# Fitting a nanobody to a MoaD/ThiS family protein

An exposed protein surface that mixes oily and charged side chains poses a double problem. A binder must cover the nonpolar groups closely enough to displace water, yet leave each nearby charge either solvated or paired. Here the surface belongs to a MoaD/ThiS family protein from Methanomicrobiaceae, and the binder is a nanobody. All structures are computed, so every effect on binding is a prediction rather than a measurement.

Target sequence: MPGLRPSACDDGGDQSMKIHIRAFARFREDFGERTDLTVPDACTLPDALRELTALKGHPETLFDDDGAVKDFVLVMVGGERLAPEDRHARLLAEGDEIVIYPPVSGG

Starting nanobody: QVQLVESGGGLVQPGGRLRLSCAASGFTFPVLFDQWYRQSPGTERELVAAIIEVIGETDYGDSVKGRFTISRDNAKTTVYLEMNSLKPEDTATYYCSAHTREGDYWGRGTQVTVSS

Folding the sequences together gives this model.
């Protein structure tokens, strides 16, 4: 059956997408205020942050020795705060905005 | 319907003080953080200050640190920028912005002129 219609699932698994990262305080110094990335459609949150550190350096600022995003880093995606346990498998979507914050100090 | 309106700009002598206000209306989603930016002729817009609503923490550009203070009212409808020890290089148009899960919103700006 020939056709030019989109695929039945239209999941975009072979395509790339644009996502945006905003950083504050000392993260702004290390990573810049805003970074735009082109990533694969199957990109997870940790993968996007890994790309950020590959471009800007400072992987130890965001990642533990075992490669996980540090628990104390605050992360929001699309306006939704993500608990540490929800970050590792979070798939990103076209146009997602990721916000990262350093830990809040007591004093 | 979303609207940010800056006010409080004007002409002030070096060493003077101003308080800028940014009144917000029409938001249907929480504001996640508020920022002040400024732009003088011939330059890129620069971050002046930010306040992150969820945790109440602030961020400042290096050139204003220690002189400017961002704050907001308890109703979260107005953001302030207290500007002390003003210098001629602080002359710029000041814009407030608000970030929500729907994106960034911007005011039209208010002029601050330091000198003469």
């Amino acid at each position: 059956m020939p056709g030019l219609r989109p695929s039945a699932c239209d999941d975009g698994g072979d395509q790339s997408m644009k996502i945006h990262i905003r950083a504050f305080a000392r993260f702004r110094e290390d990573f810049g205020e805003r970074t735009d990335l082109t990533v694969p459609d199957a990109c997870t949150l940790p993968d996007a942050l890994r790309e950020l550190t590959a471009l800007k350096g400072h992987p130890e600022t965001l990642f533990d020795d075992d490669g996980a995003v540090k628990d104390f880093v605050l992360v929001m995606v699309g306006g939704e705060r993500l608990a540490p346990e929800d970050r590792h498998a979070r798939l990103l979507a076209e146009g997602d905005e990721i916000v990262i914050y350093p830990p809040v100090s007591g004093g | 319907q979303v609207q940010l309106v800056e006010s409080g700009g004007g002409l002030v002598q070096p060493g003077g003080r101003l308080r800028l206000s940014c009144a917000a209306s029409g938001f249907t989603f929480p504001v996640l953080f508020d920022q002040w930016y400024r732009q003088s002729p011939g330059t890129e817009r620069e971050l002046v200050a930010a306040i992150i609503e969820v945790i109440g923490e602030t961020d400042y550009g290096d050139s204003v640190k220690g002189r400017f203070t961002i704050s907001r009212d308890n109703a979260k409808t107005t953001v302030y920028l207290e500007m002390n020890s003003l210098k001629p290089e602080d002359t710029a148009t000041y814009y407030c912005s608000a970030h929500t899960r729907e994106g960034d919103y911007w005011g039209r700006g208010t002029q601050v002129t330091v000198s003469s």

Residues are numbered sequentially along each chain, not by an antibody scheme. Each mutant is compared with its parent, the best design up to that point, beginning with the starting nanobody.

## The CDR loops and the target's sheet

Think of V54F as a predicted downgrade to binding. In the parent, this CDR2 valine only grazes target R81. A phenyl ring could in principle lie against an arginine, but the mutant has no reliable modeled pose, so any new contacts are unknown. Light contact does not necessarily mean spare room.

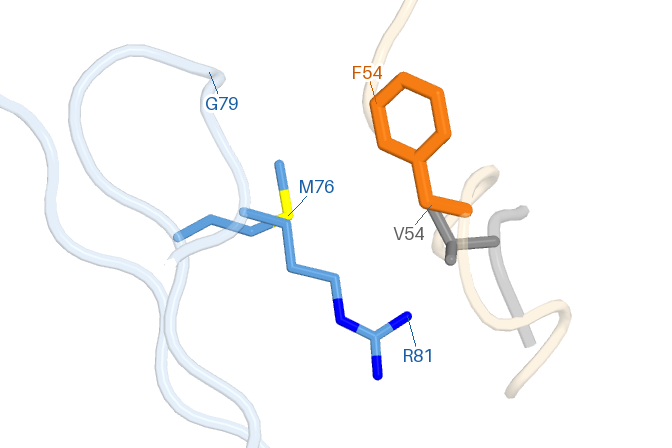
V54F near target M76, G79 and R81, with the old side chain gray, the new one orange and target residues blue. In every panel, a dashed line is a polar contact in that particular model; the text follows the consensus of the predictions, so the two can differ.

After F33L/I55T, the predicted affinity is lower. The parent's F33, in CDR1, rests on target R22 and F24, while its I55, in CDR2, brushes target L74 and Y101. Both substitutions remove nonpolar surface, and either could explain why the mutant finds no clear placement.

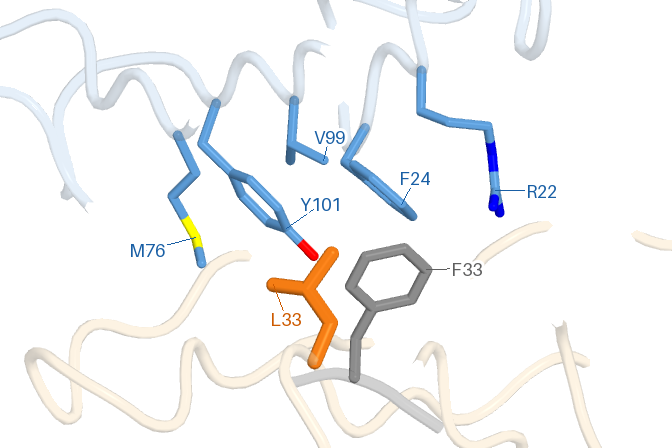
F33L beside target R22, F24 and Y101.

With E57Q/R101G in place, modeled binding falls. E57 of CDR2 lies against target V104, and R101 of CDR3 just reaches target G78. The mutant loses a charge at each position and gains a flexible glycine. Its pose is uncertain, and the modest original contacts do not explain why.

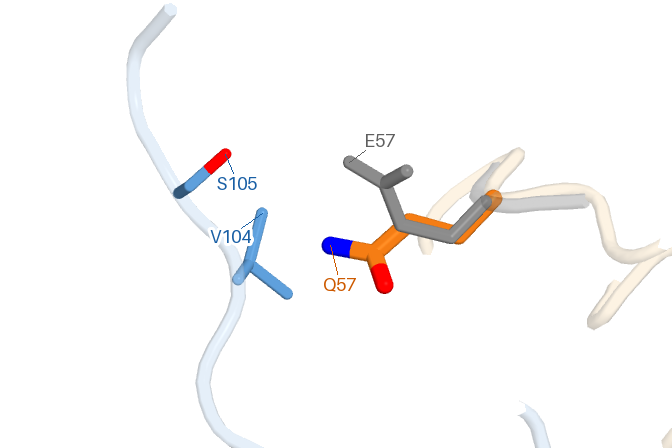
E57Q, overlaid on the parent's pose, near target V104 and S105.

V54W presumably makes the binder inferior to the parent in computed binding. A still larger ring replaces the valine beside target R81, and again no dependable pose emerges. Aromatic bulk seems to offer nothing at this edge of the interface.

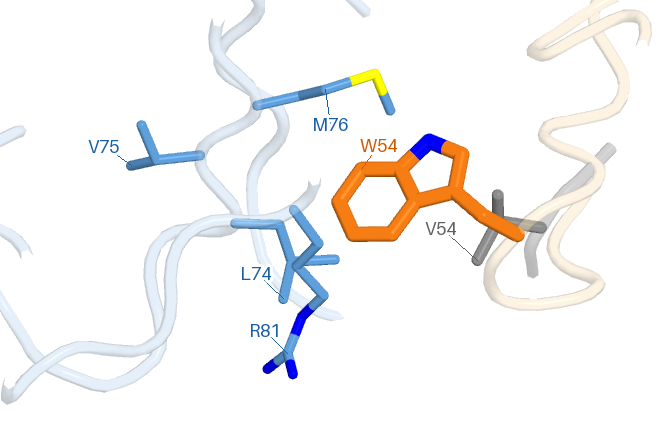
V54W near target L74, M76 and R81.

Think of F33E/V54P as a step down in predicted binding. Glutamate might pair with target R22, but it also puts a charge where the parent's ring covers target F24. Proline, meanwhile, restricts the CDR2 backbone. The model settles on no arrangement, and the two effects cannot be separated.

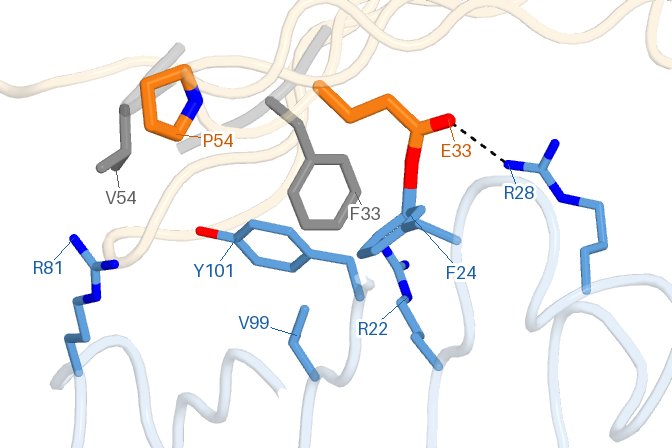
F33E/V54P with target R22, F24, R81 and Y101.

After L32G/I52Q, the expected affinity is lower. L32 of CDR1 covers target G79, and I52 of CDR2 sits against target F24 and Y101. Deleting one side chain and making the other polar plausibly weakens these nonpolar contacts, although the mutant's pose is too doubtful to show it.

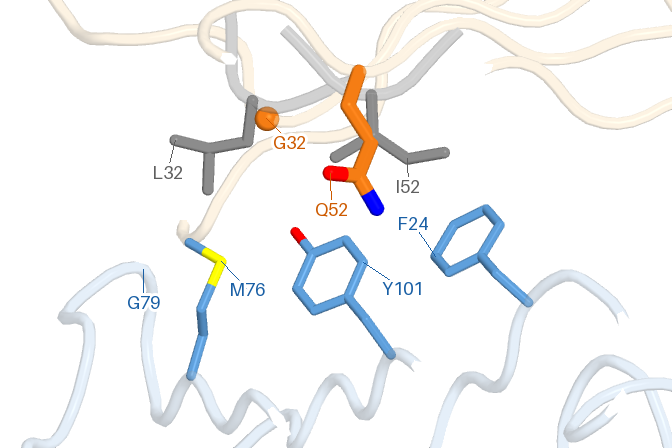
L32G/I52Q, overlaid on the parent's pose, with target F24, G79 and Y101.

## CDR3 and the target's arginines

With R101Y/D104E in place, predicted binding falls. The binder's R101 has only a glancing contact with target G78, whereas its D104 forms a salt bridge with target R34. Glutamate keeps the charge but extends it by one carbon, which may disturb the pairing. Without a trustworthy pose, the tyrosine remains an equally possible cause.

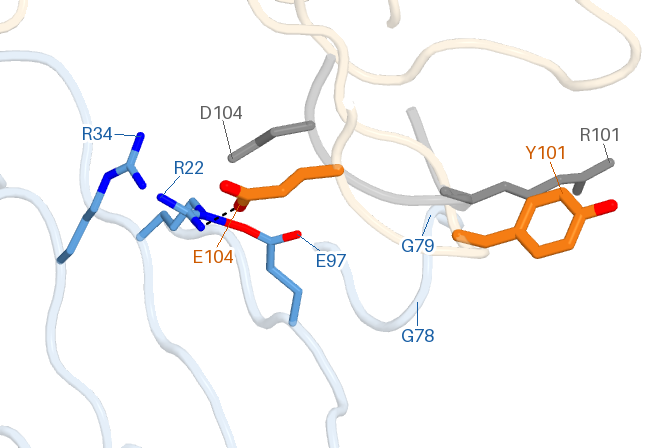
R101Y/D104E with target R34, G78 and E97.

## Around target F24 and A25

In terms of modeled binding, I52M/V54D leaves the binder inferior to the parent. Methionine replaces the branched isoleucine against target F24 and Y101 with a more flexible chain. Aspartate brings a negative charge near target R81, but no convincing complex forms in which to look for a salt bridge.

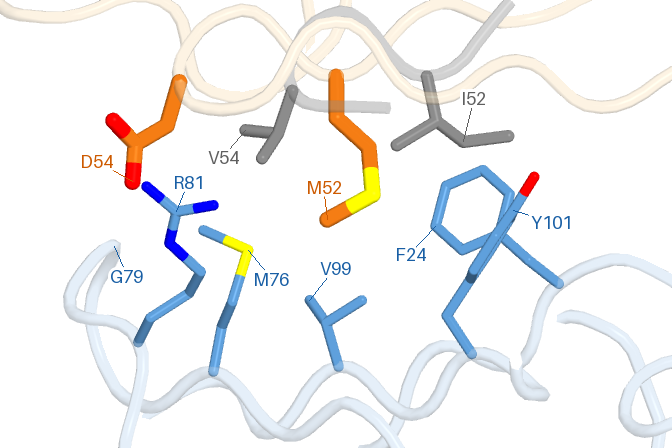
I52M/V54D with target F24, R81 and Y101.

Think of F33N as a downgrade to computed binding. A small polar amide replaces the ring that meets target R22 and F24, and the pose becomes indeterminate. Because this substitution stands alone, it suggests that the binder needs nonpolar surface here.

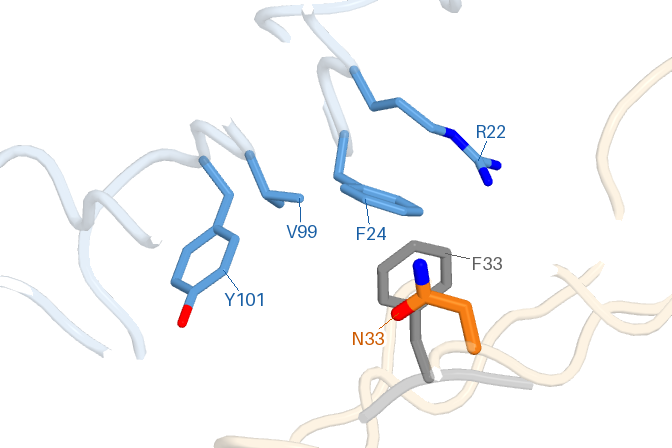
F33N beside target R22, F24 and Y101.

After D59G, the predicted affinity is lower. This CDR2 aspartate lies against target A25, hydrogen-bonds to its backbone and forms a salt bridge with target R28. Glycine can supply none of these side-chain interactions and may also loosen the strand, which probably accounts for the poorly defined complex.

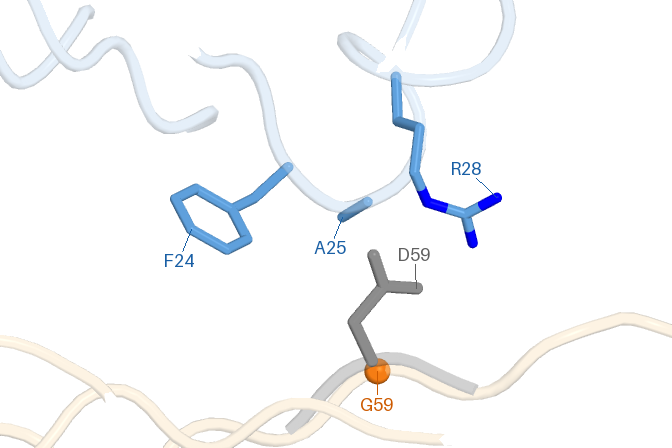
D59G, overlaid on the parent's pose, near target A25 and R28.

With F33W/D59N in place, expected binding falls. Tryptophan enlarges the ring facing target R22 and F24. Asparagine keeps roughly the shape of aspartate but lacks the charge that pairs with target R28. Crowding or lost charge could each leave the mutant, as here, without a settled pose.

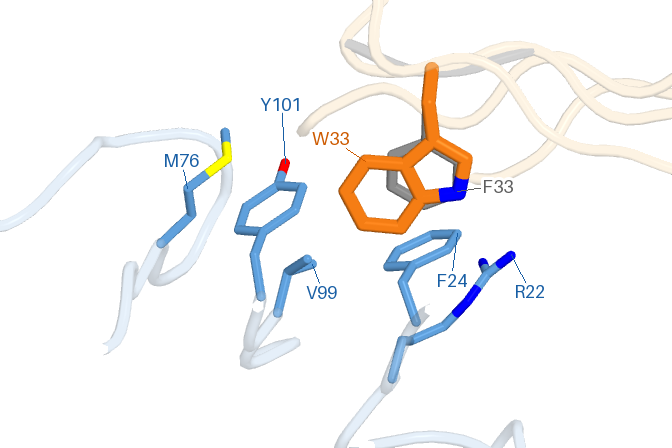
F33W, overlaid on the parent's pose, with target R22, F24 and M76.

F33M/D59I presumably yields a binder inferior to the parent in predicted affinity. Methionine offers target F24 a flexible nonpolar chain, while isoleucine can neither hydrogen-bond to target A25 through its side chain nor pair with target R28. The placement is unresolved, and the second change prevents a fair test of the first.

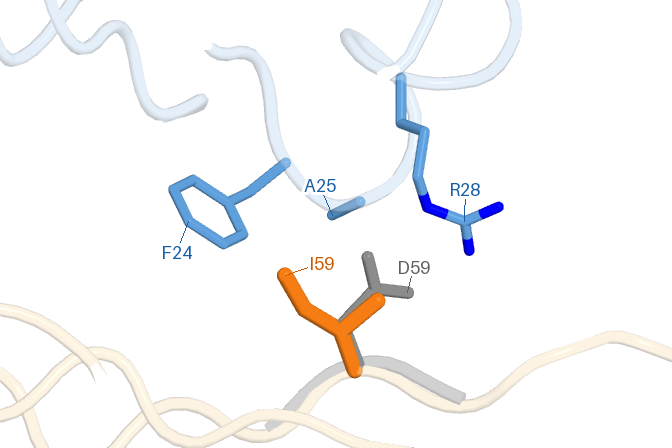
D59I, overlaid on the parent's pose, near target A25 and R28.

Think of V54I/D59Y as another predicted loss of binding. Isoleucine adds a single carbon near target R81, and tyrosine puts a large neutral ring in place of the carboxylate at target A25 and R28. No reliable pose results. Every mutant lacking the binder's D59 has fared worse, consistent with a role for that carboxylate.

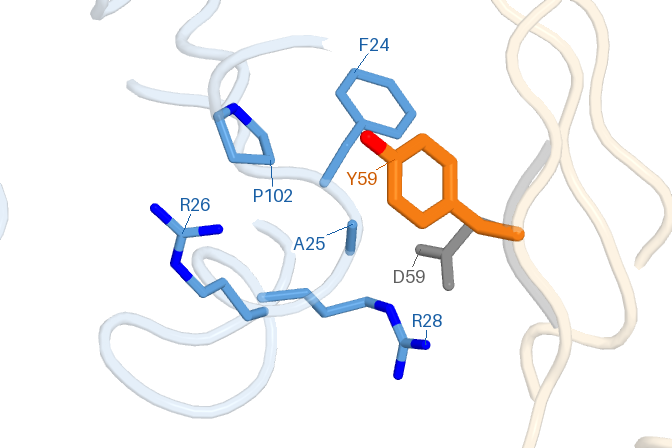
D59Y near target F24, A25 and R28.

## The nonpolar patch and target E97

After F33I/T100V, the predicted affinity is much higher, and this mutant becomes the parent. Where the binder's F33 meets target R22 and F24, I33 packs against target F24, M76 and Y101. In CDR3, T100 has no persistent contact, and V100 only skims target E97.

The whole nanobody also shifts. Its Q35 gains target F24, its Y37 trades a hydrogen bond to target E33 for packing on R28, and its L47 moves from target R28 to A25. Its A50 no longer packs against target F24.

Isoleucine branches close to the backbone, and that shape may fit the patch better than leucine, methionine or a ring. However, each of those accompanies a different second substitution, and neither F33I nor T100V is tested alone. The credit belongs to the pair.

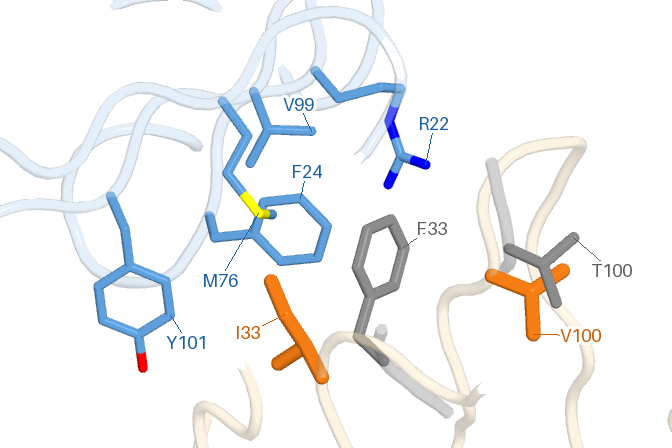
F33I/T100V with target R22, F24, M76 and Y101.

With E102L in place, modeled binding rises, and the substitution joins F33I/T100V in the new parent. The CDR3 glutamate has no lasting contact with the target. Leucine packs against target H20 and E97, and its backbone hydrogen-bonds to E97. Removing a negative charge probably lets the loop approach this acidic residue, while the leucine adds useful packing.

Other contacts adjust. The binder's I52 and I55 gain target L74, and I55 also gains target R81. Binder L32 loses target M76, binder V54 loses target L74, and binder H99 gives up a hydrogen bond to target R22.

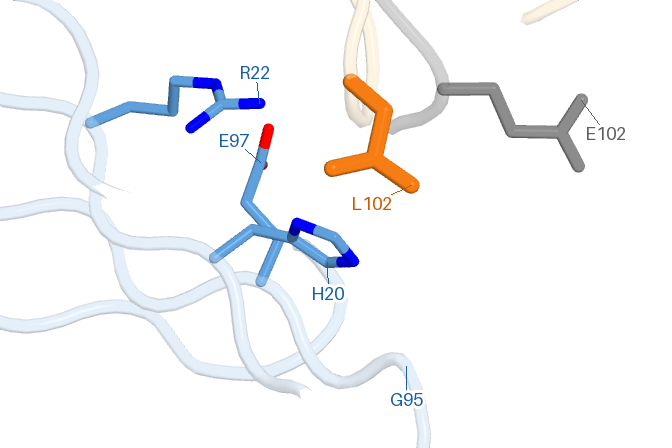
E102L beside target H20, R22, G95 and E97.

## The base of CDR2

In terms of predicted binding, A50V/I52V makes the binder far inferior to the parent. The parent's A50 lightly touches target Y101, and its I52 lies against target L74 and Y101. Valine adds bulk at the first position and removes it at the second. Either crowding or lost packing might explain the absence of a credible pose.

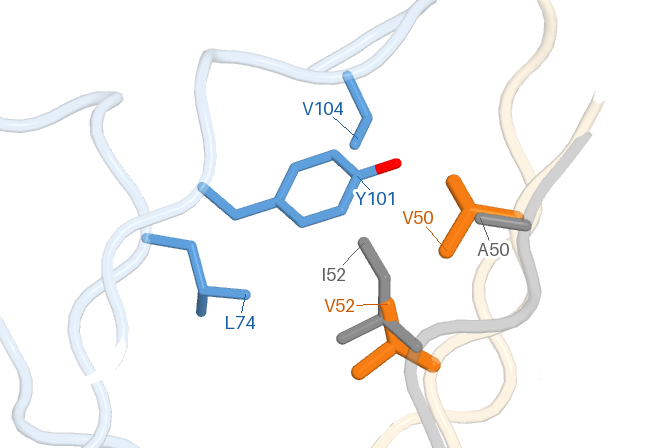
A50V/I52V, overlaid on the parent's pose, with target L74, Y101 and V104.

Think of A50Y as a severe downgrade to computed binding. A large ring replaces the methyl group next to target Y101, and the complex loses its defined arrangement. Both enlargements of this alanine occur in much poorer mutants, suggesting that space here is tight.

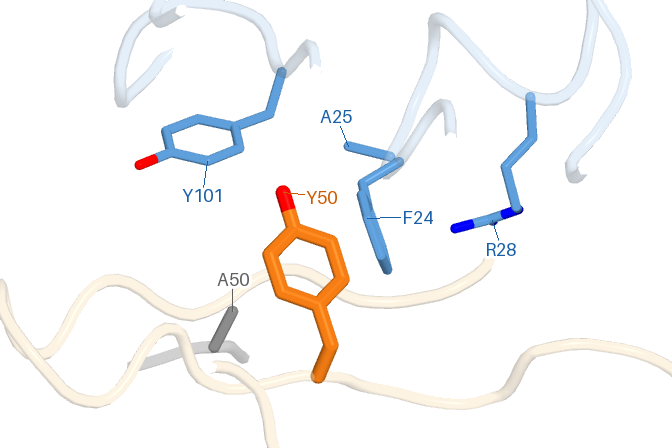
A50Y near target F24, A25, R28 and Y101.

## The interface as a whole

The best design carries F33I/T100V/E102L. It is predicted to bind far better than the starting nanobody, and its interface is modeled with confidence.

Final nanobody: QVQLVESGGGLVQPGGRLRLSCAASGFTFPVLIDQWYRQSPGTERELVAAIIEVIGETDYGDSVKGRFTISRDNAKTTVYLEMNSLKPEDTATYYCSAHVRLGDYWGRGTQVTVSS

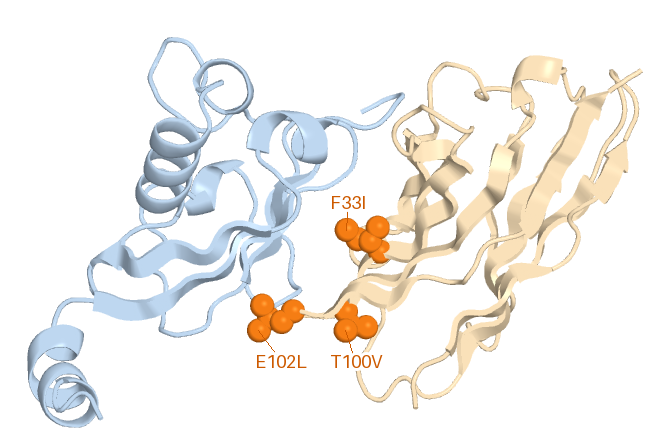
The final complex, with the target pale blue, the binder pale orange and the side chains that differ from the start as orange spheres.

The predictions favor aliphatic side chains over the target's nonpolar patch of F24, L74, M76 and Y101. The binder's I33 and I52 cover its center, with V54 and I55 alongside and L32 on target G79. At the strand bearing target H20 and E97, they favor leucine over glutamate at binder position 102, next to H99, which hydrogen-bonds to target E97.

They also favor keeping the polar contacts around the rim. Binder D104 pairs with target R34, and binder R101 and K65 hydrogen-bond to the backbone of target G95 and to target S105, respectively. Binder D59 now hydrogen-bonds to target Y101, although its replacements are tested only in the starting design.

The changes to avoid, on these predictions, are polar residues at binder position 33, aromatic rings at 54, added bulk at 50 and loss of the aspartate at 59. Isoleucine is worth keeping at 52, though the evidence comes only from double mutants. Above all, the modeled site favors nonpolar groups of the right shape over simply larger ones.